The target is a bacterial HicB-like antitoxin domain-containing protein: MKQKVLNYTAVFQKEPDGGYTVFVPMLPGCVSYGEDLEEAKKMINEAIELYIESLSEHKEEIPTEENIFYSQININPSKLNTSYA

The starting binder is an antibody Fv: VH: QVQLVQSGAEVKKPGASVKVSCKASGYISPYQQYNWMRQAPGQGLEWMGWIVPVGNATTYADKFQGRVTFTLDTSISTAYMELSRLRSDDTAVYYCARQNLGRRGYGLDYWGQGTLVTVSS VL: DVVMTQSPLSLPVTLGQPASISCRSSQSLLLSSGKNYLHWYLQKPGQSPQLLIYLASNRFSGVPDRFSGSGSGTDFTLKISRVEAEDVGVYYCMQSYDLRPTFGQGTKLEIK

The site spans a target strand surface, including Thr21, Phe23, Val31 and Tyr33, the adjoining Gly29 loop, and a helix where Leu50 and Tyr51 lie among glutamates. VH covers the strands and loop, while VL covers the helix. Residues are numbered sequentially along each chain. All structures and binding effects here are computed rather than measured, and may be mistaken.

## Variant 1: VL Y97L

In CDR-L3, Tyr97 rests against target Leu50 and hydrogen-bonds to Glu53. Leucine here is inferior by the score, so the starting design remains the template, the best so far and the base for further edits. Leu97 still meets Leu50 but cannot hydrogen-bond to Glu53, the likely cost.

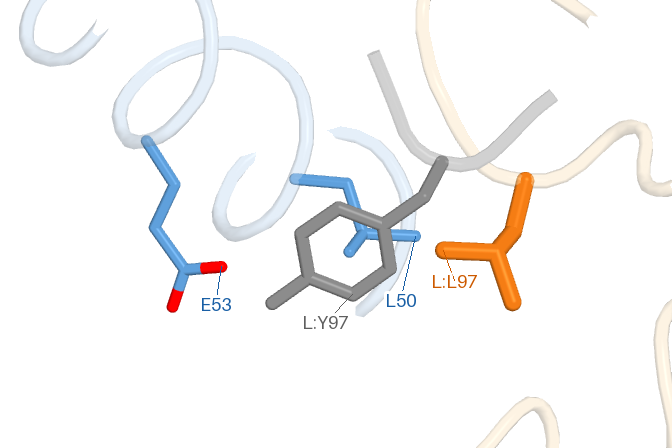
VL Y97L beside target Leu50 and Glu53, with the old side chain gray, the new one orange and target residues blue. Dashes in these pictures mark polar contacts in a single prediction; only those that persist from model to model count as bonds in the text.

## Variant 2: VH Y31E

Tyr31 of CDR-H1 hydrogen-bonds to target Gln13 and also touches Thr21, Phe23 and Val31. The edit is expected to help and enters the template. Glu31 hydrogen-bonds to target Thr21 and lies against Tyr33, which VH Arg104 now engages too. These gains may outweigh placing a negative charge near target Glu15.

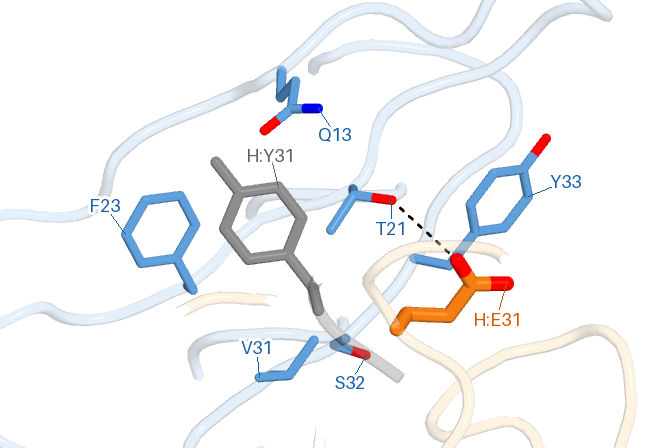
VH Y31E with target Gln13, Thr21, Phe23, Val31 and Tyr33.

## Variant 3: VL K35R

Lys35 in CDR-L1 lies along target Glu46 and forms a salt bridge with it. Arginine scores about the same and is not adopted. It preserves both interactions, suggesting that either positive side chain serves.

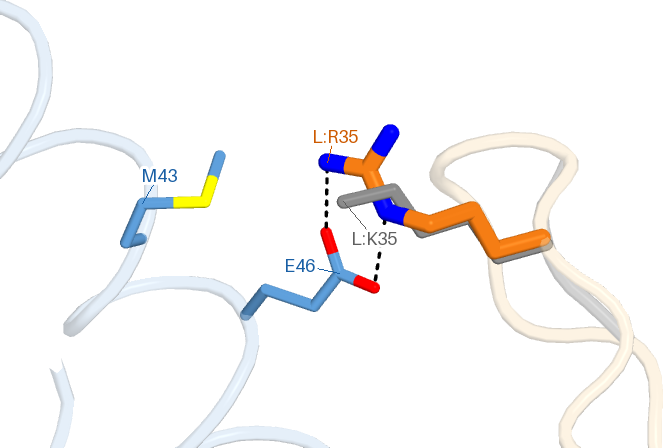
VL K35R near target Met43 and Glu46.

## Variant 4: VH E31L

The template's Glu31 bonds to target Thr21, touches Tyr33 and sits near Glu15. Replacing it with leucine is expected to hurt, and glutamate stays. Leu31 contacts target Thr21 and Phe23 without a hydrogen bond, and VH Arg104 loses its bond to Tyr33. Those losses may cost more than relieving the charge repulsion gains.

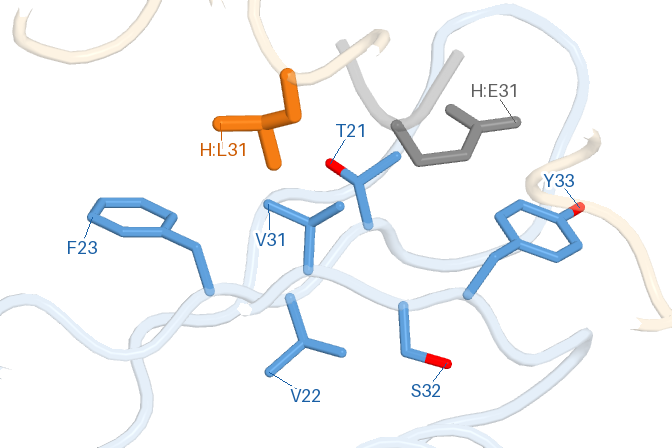
VH E31L among target Thr21, Phe23, Val31 and Tyr33.

## Variant 5: VL L99N

Leu99 of CDR-L3 nestles against target Tyr51 and Ser54, and its backbone hydrogen-bonds to Ser54. By the score, asparagine is far inferior to the template. The complex cannot be modelled reliably, leaving the new contacts unknown. A polar amide is plausibly a poor substitute for a hydrophobic side chain against Tyr51.

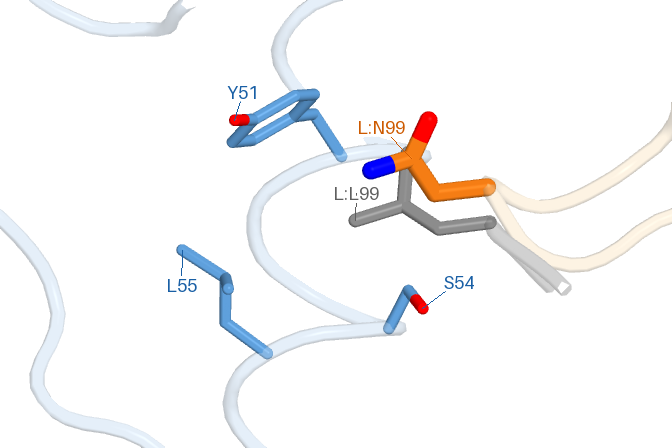
VL L99N with target Tyr51, Ser54 and Leu55.

## Variant 6: VH L101V, VL L31H and VL Y37H

VH Leu101 in CDR-H3 touches target Val31 and shares a backbone hydrogen bond with Tyr33. In CDR-L1, Leu31 meets target Glu46, Glu49 and Leu50, while Tyr37 meets Leu50. Together the edits leave the score essentially level, and none is kept. Val101 contacts Val31 and Ser32, both histidines retain the helix contacts, and His31 adds a hydrogen bond to Glu49. VL Ser32 loses its own bond to Glu49, so gains and losses may cancel.

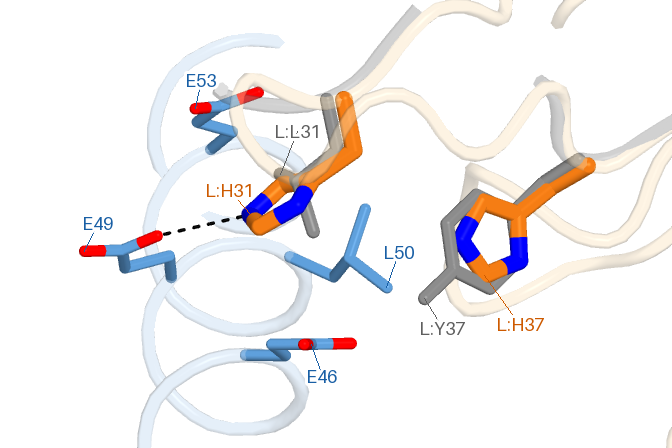
VL L31H and Y37H with target Glu46, Glu49, Leu50 and Glu53.

## Variant 7: VH Y34F, VH R104S and VL Y97R

VH Tyr34 in CDR-H1 has no stable target contact, whereas Arg104 in CDR-H3 touches and hydrogen-bonds to target Tyr33. VL Tyr97 engages Leu50 and Glu53. This combination is inferior by the score and is dropped. Neither new VH residue holds a contact, and VL Arg97 forms a salt bridge with Glu53 but leaves Leu50. Losing Tyr97 is a plausible cause, as in variant 1, though the effects are not separated.

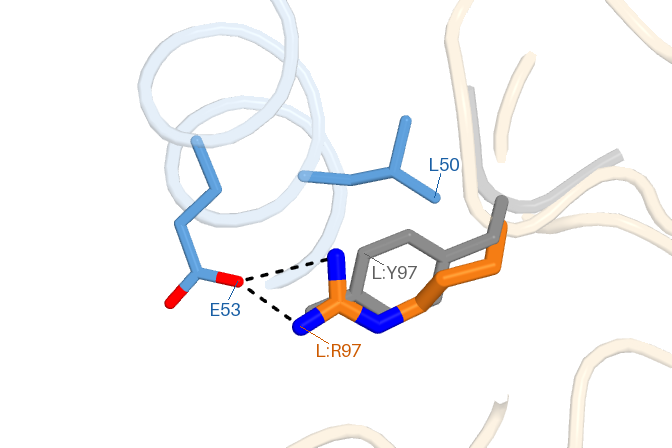
VL Y97R beside target Leu50 and Glu53.

## Variant 8: VH R104V

Here Arg104, with its hydrogen bond and packing at target Tyr33, is replaced alone. The edit is expected neither to help nor to hurt, so the template stands. Val104 makes no lasting target contact, which suggests that the arginine's interactions are dispensable in this template.

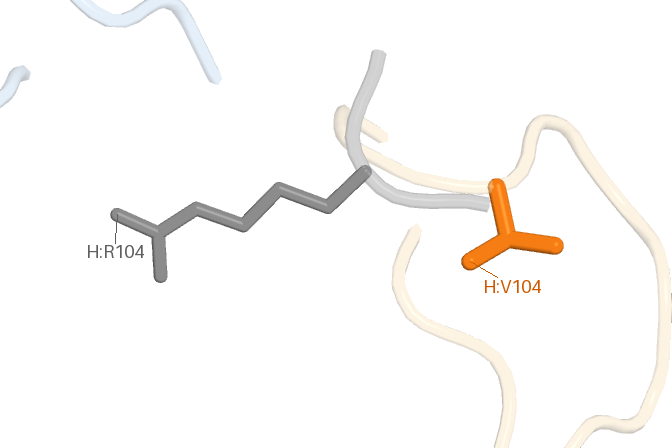
VH R104V, with the old binder laid onto the new pose and no target residue near enough to draw.

## Variant 9: VH S29K

Ser29 in CDR-H1 has no consistent partner on the target. The lysine variant is superior by the score and becomes the template. Lys29 forms a salt bridge with target Asp17, and VL Tyr37 regains a hydrogen bond to Glu46. Length and positive charge probably let lysine use an acidic loop residue beyond serine's reach.

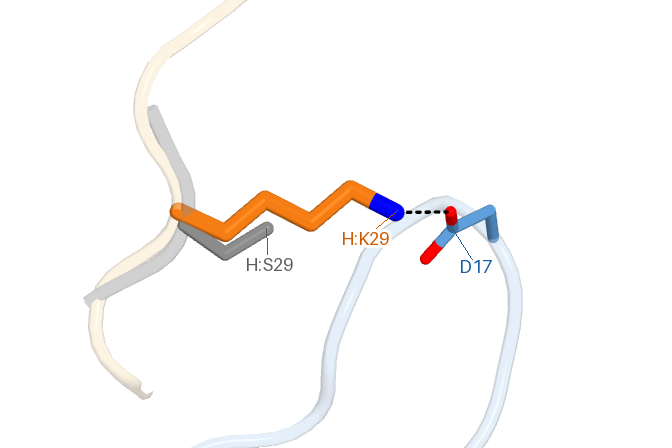
VH S29K with target Asp17.

## Variant 10: VH L101Y

Leu101 in CDR-H3 sits against target Val31. Tyrosine is expected to hurt and is not retained. It touches Val31 and Ser32, while nearby VH Arg103 gives up its Tyr33 contacts and trades its Glu39 salt bridge for one with Glu35. The larger ring may push the loop out of its preferred position.

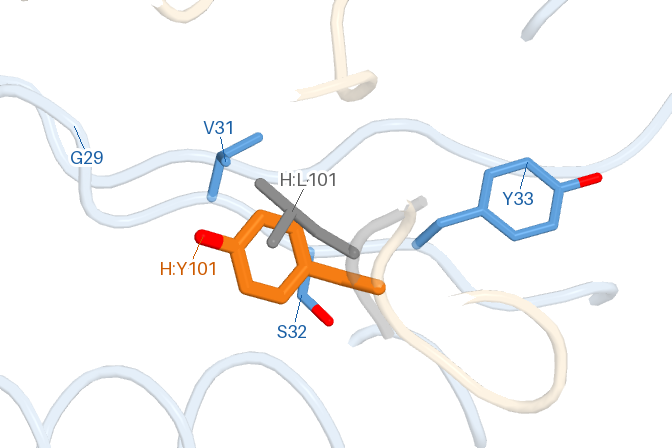
VH L101Y near target Gly29, Val31, Ser32 and Tyr33.

## Variant 11: VH R103P

Arg103 of CDR-H3 lies against target Tyr33 and Glu39, making a backbone hydrogen bond with the former and a salt bridge with the latter. The score hardly moves with proline, and the template is unchanged. Pro103 loses both bonds but touches Tyr33, Glu39 and Met43, so nonpolar packing appears to compensate.

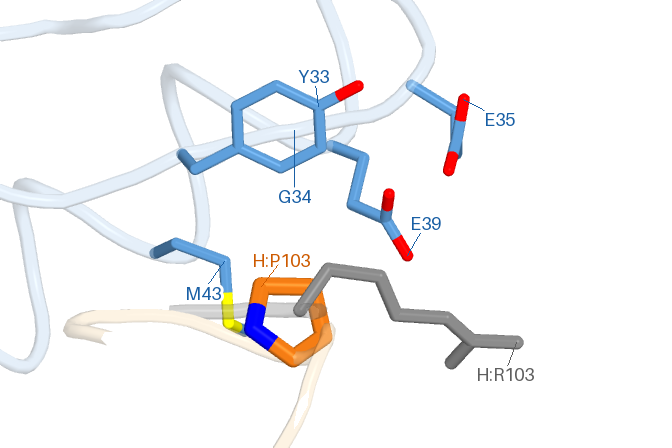
VH R103P with target Tyr33, Glu39 and Met43.

## Variant 12: VH Q33R

Gln33 in CDR-H1 does not steadily engage the target. Arginine is on a par with the template, which keeps glutamine. Arg33 hydrogen-bonds to the backbone of target Gly29, and VH Val52 reaches Val31. VH Arg104 meanwhile loses a bond to the backbone of target Gly18, perhaps offsetting these gains.

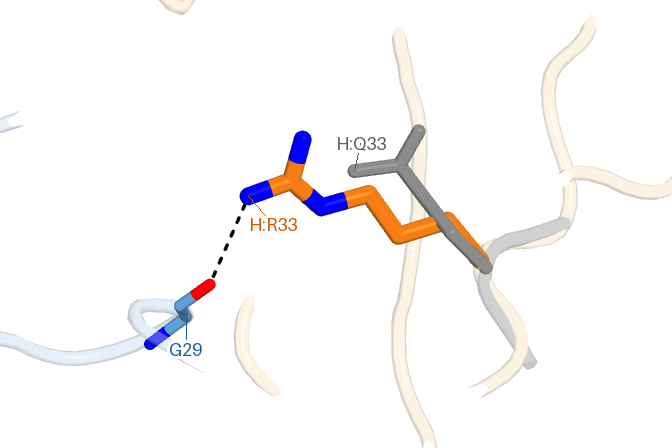
VH Q33R beside target Gly29.

## Variant 13: VH E31N, VH W50F and VL K35Q

VH Glu31 engages target Thr21 and Tyr33, VH Trp50 in CDR-H2 covers Gly29, and VL Lys35 pairs with Glu46. Changing all three is expected to hurt greatly, and the set is discarded. Asn31 touches Thr21 and Tyr33 without the hydrogen bond, Phe50 has no stable contact, and Gln35 only grazes Glu46. Contacts are lost on both chains, so no single edit can be blamed.

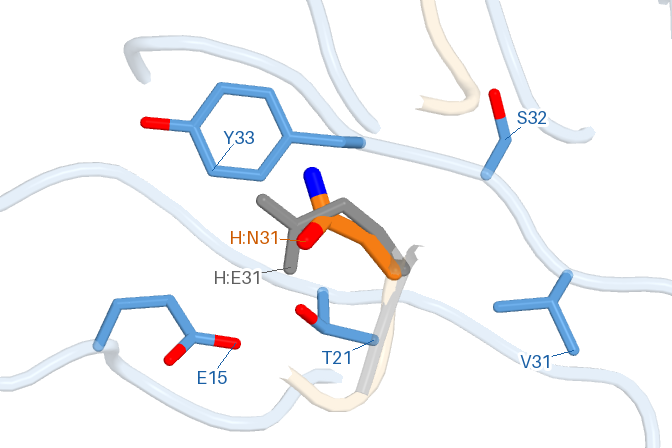
VH E31N among target Glu15, Thr21, Val31 and Tyr33.

## Variant 14: VH R103N

The template's Arg103 supplies a backbone bond to target Tyr33 and a salt bridge to Glu39. Asparagine is comparable by the score and is not carried forward. It keeps the backbone bond, hydrogen-bonds to Glu39 and touches Met43. As with proline, positive charge seems unnecessary here.

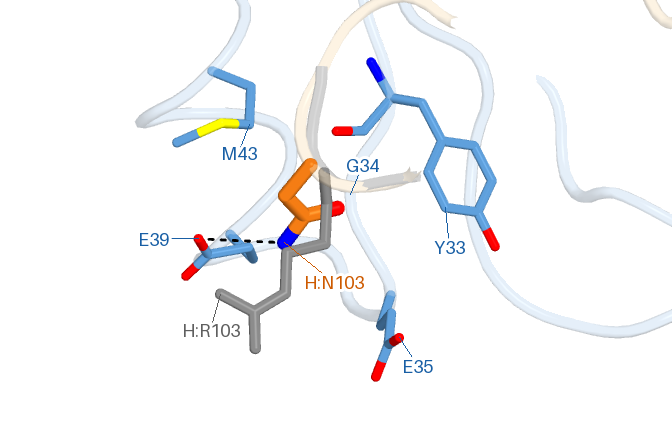
VH R103N near target Tyr33, Glu39 and Met43.

## Variant 15: VH W50K

Trp50 lays its ring against target Gly29. The lysine variant is far inferior by the score, so tryptophan remains. Lys50 finds no steady partner, and VH Arg103 loses its hold on target Tyr33. Glycine leaves the backbone exposed, and a broad, flat indole probably covers it in a way that neither lysine nor the smaller phenylalanine can.

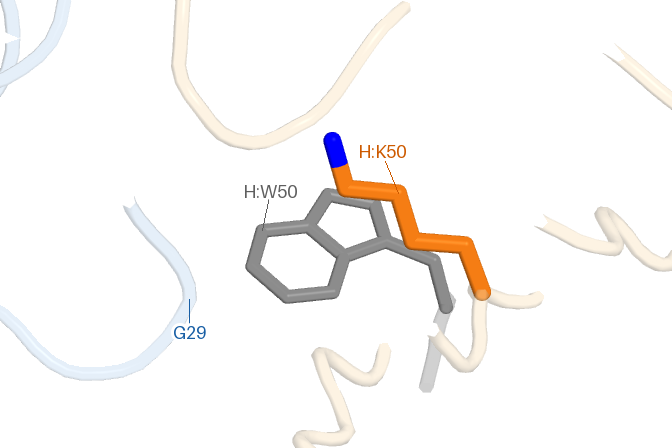
VH W50K beside target Gly29.

## Variant 16: VL R100Q

Arg100 in CDR-L3 leans on target His58 and forms a salt bridge with Glu60. This edit is expected to hurt and is left out. Gln100 only brushes His58 and loses the salt bridge, suggesting that length, charge or both matter here.

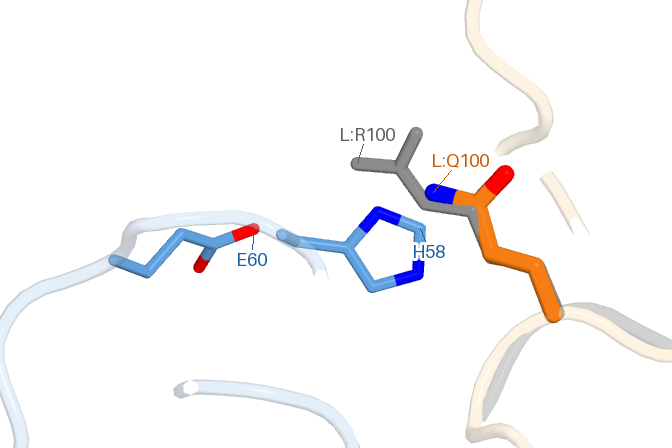
VL R100Q with target His58 and Glu60.

## Variant 17: VH E31Y, VH Q33R and VH R103P

In the template, VH Glu31 contacts target Thr21 and Tyr33 near Glu15, VH Gln33 has no steady partner, and VH Arg103 engages Tyr33 and Glu39. The combination is superior by the score, and all three edits are kept. Tyr31 rests on target Tyr33, Arg33 bonds to the Gly29 backbone, and Pro103 meets Glu39 and Met43. VH Val52 and Tyr106 also gain contacts with target Val31 and Leu50, respectively.

Q33R and R103P are each neutral alone, and tyrosine at VH 31 ranks below glutamate in variant 2, so the benefit seems to depend on context. Added packing and removal of the repulsion near Glu15 may contribute, but the contacts do not settle the cause.

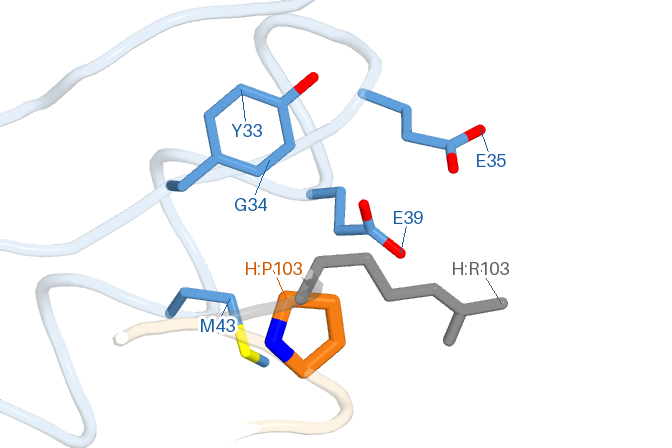
VH R103P with target Tyr33, Glu35, Glu39 and Met43.

## The resulting design

Variant 17 is the best overall and far superior to the start by the score: VH: QVQLVQSGAEVKKPGASVKVSCKASGYIKPYQRYNWMRQAPGQGLEWMGWIVPVGNATTYADKFQGRVTFTLDTSISTAYMELSRLRSDDTAVYYCARQNLGPRGYGLDYWGQGTLVTVSS VL: DVVMTQSPLSLPVTLGQPASISCRSSQSLLLSSGKNYLHWYLQKPGQSPQLLIYLASNRFSGVPDRFSGSGSGTDFTLKISRVEAEDVGVYYCMQSYDLRPTFGQGTKLEIK

It differs from the start by VH S29K, Q33R and R103P, and its interface is predicted with confidence.

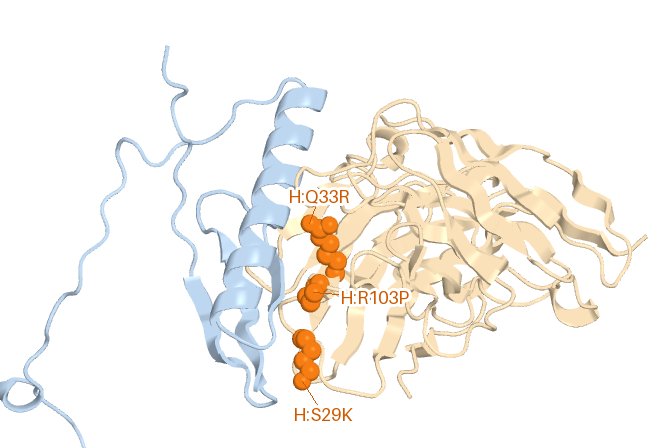
The whole final complex, with the target pale blue, the binder pale orange and side chains that differ from the start as orange spheres.

## What this target wants

Along the target helix, the predictions favor hydrophobic contacts bordered by polar or positive groups. VL Leu99 covers Tyr51, and VL Tyr97 combines packing against Leu50 with a hydrogen bond to Glu53. Lysine or arginine at VL 35 pairs with Glu46. Arginine is preferred to glutamine at VL 100 beside His58, although its Glu60 salt bridge is absent from the final model.

Across the strands and loops, they favor tryptophan at VH 50 over target Gly29, lysine at VH 29 for Asp17, and a modest aliphatic side chain at VH 101 against Val31. VH 103 and 104 tolerate substitution, while the preference at VH 31 varies with context. VH Tyr31, Arg33 and Pro103 are best treated as a set.

The predictions argue most strongly against replacing VH Trp50 or VL Leu99 with the polar residues tried. They also disfavor a bulky ring at VH 101, leucine at VH 31, and giving up either of the two contacts made by VL Tyr97.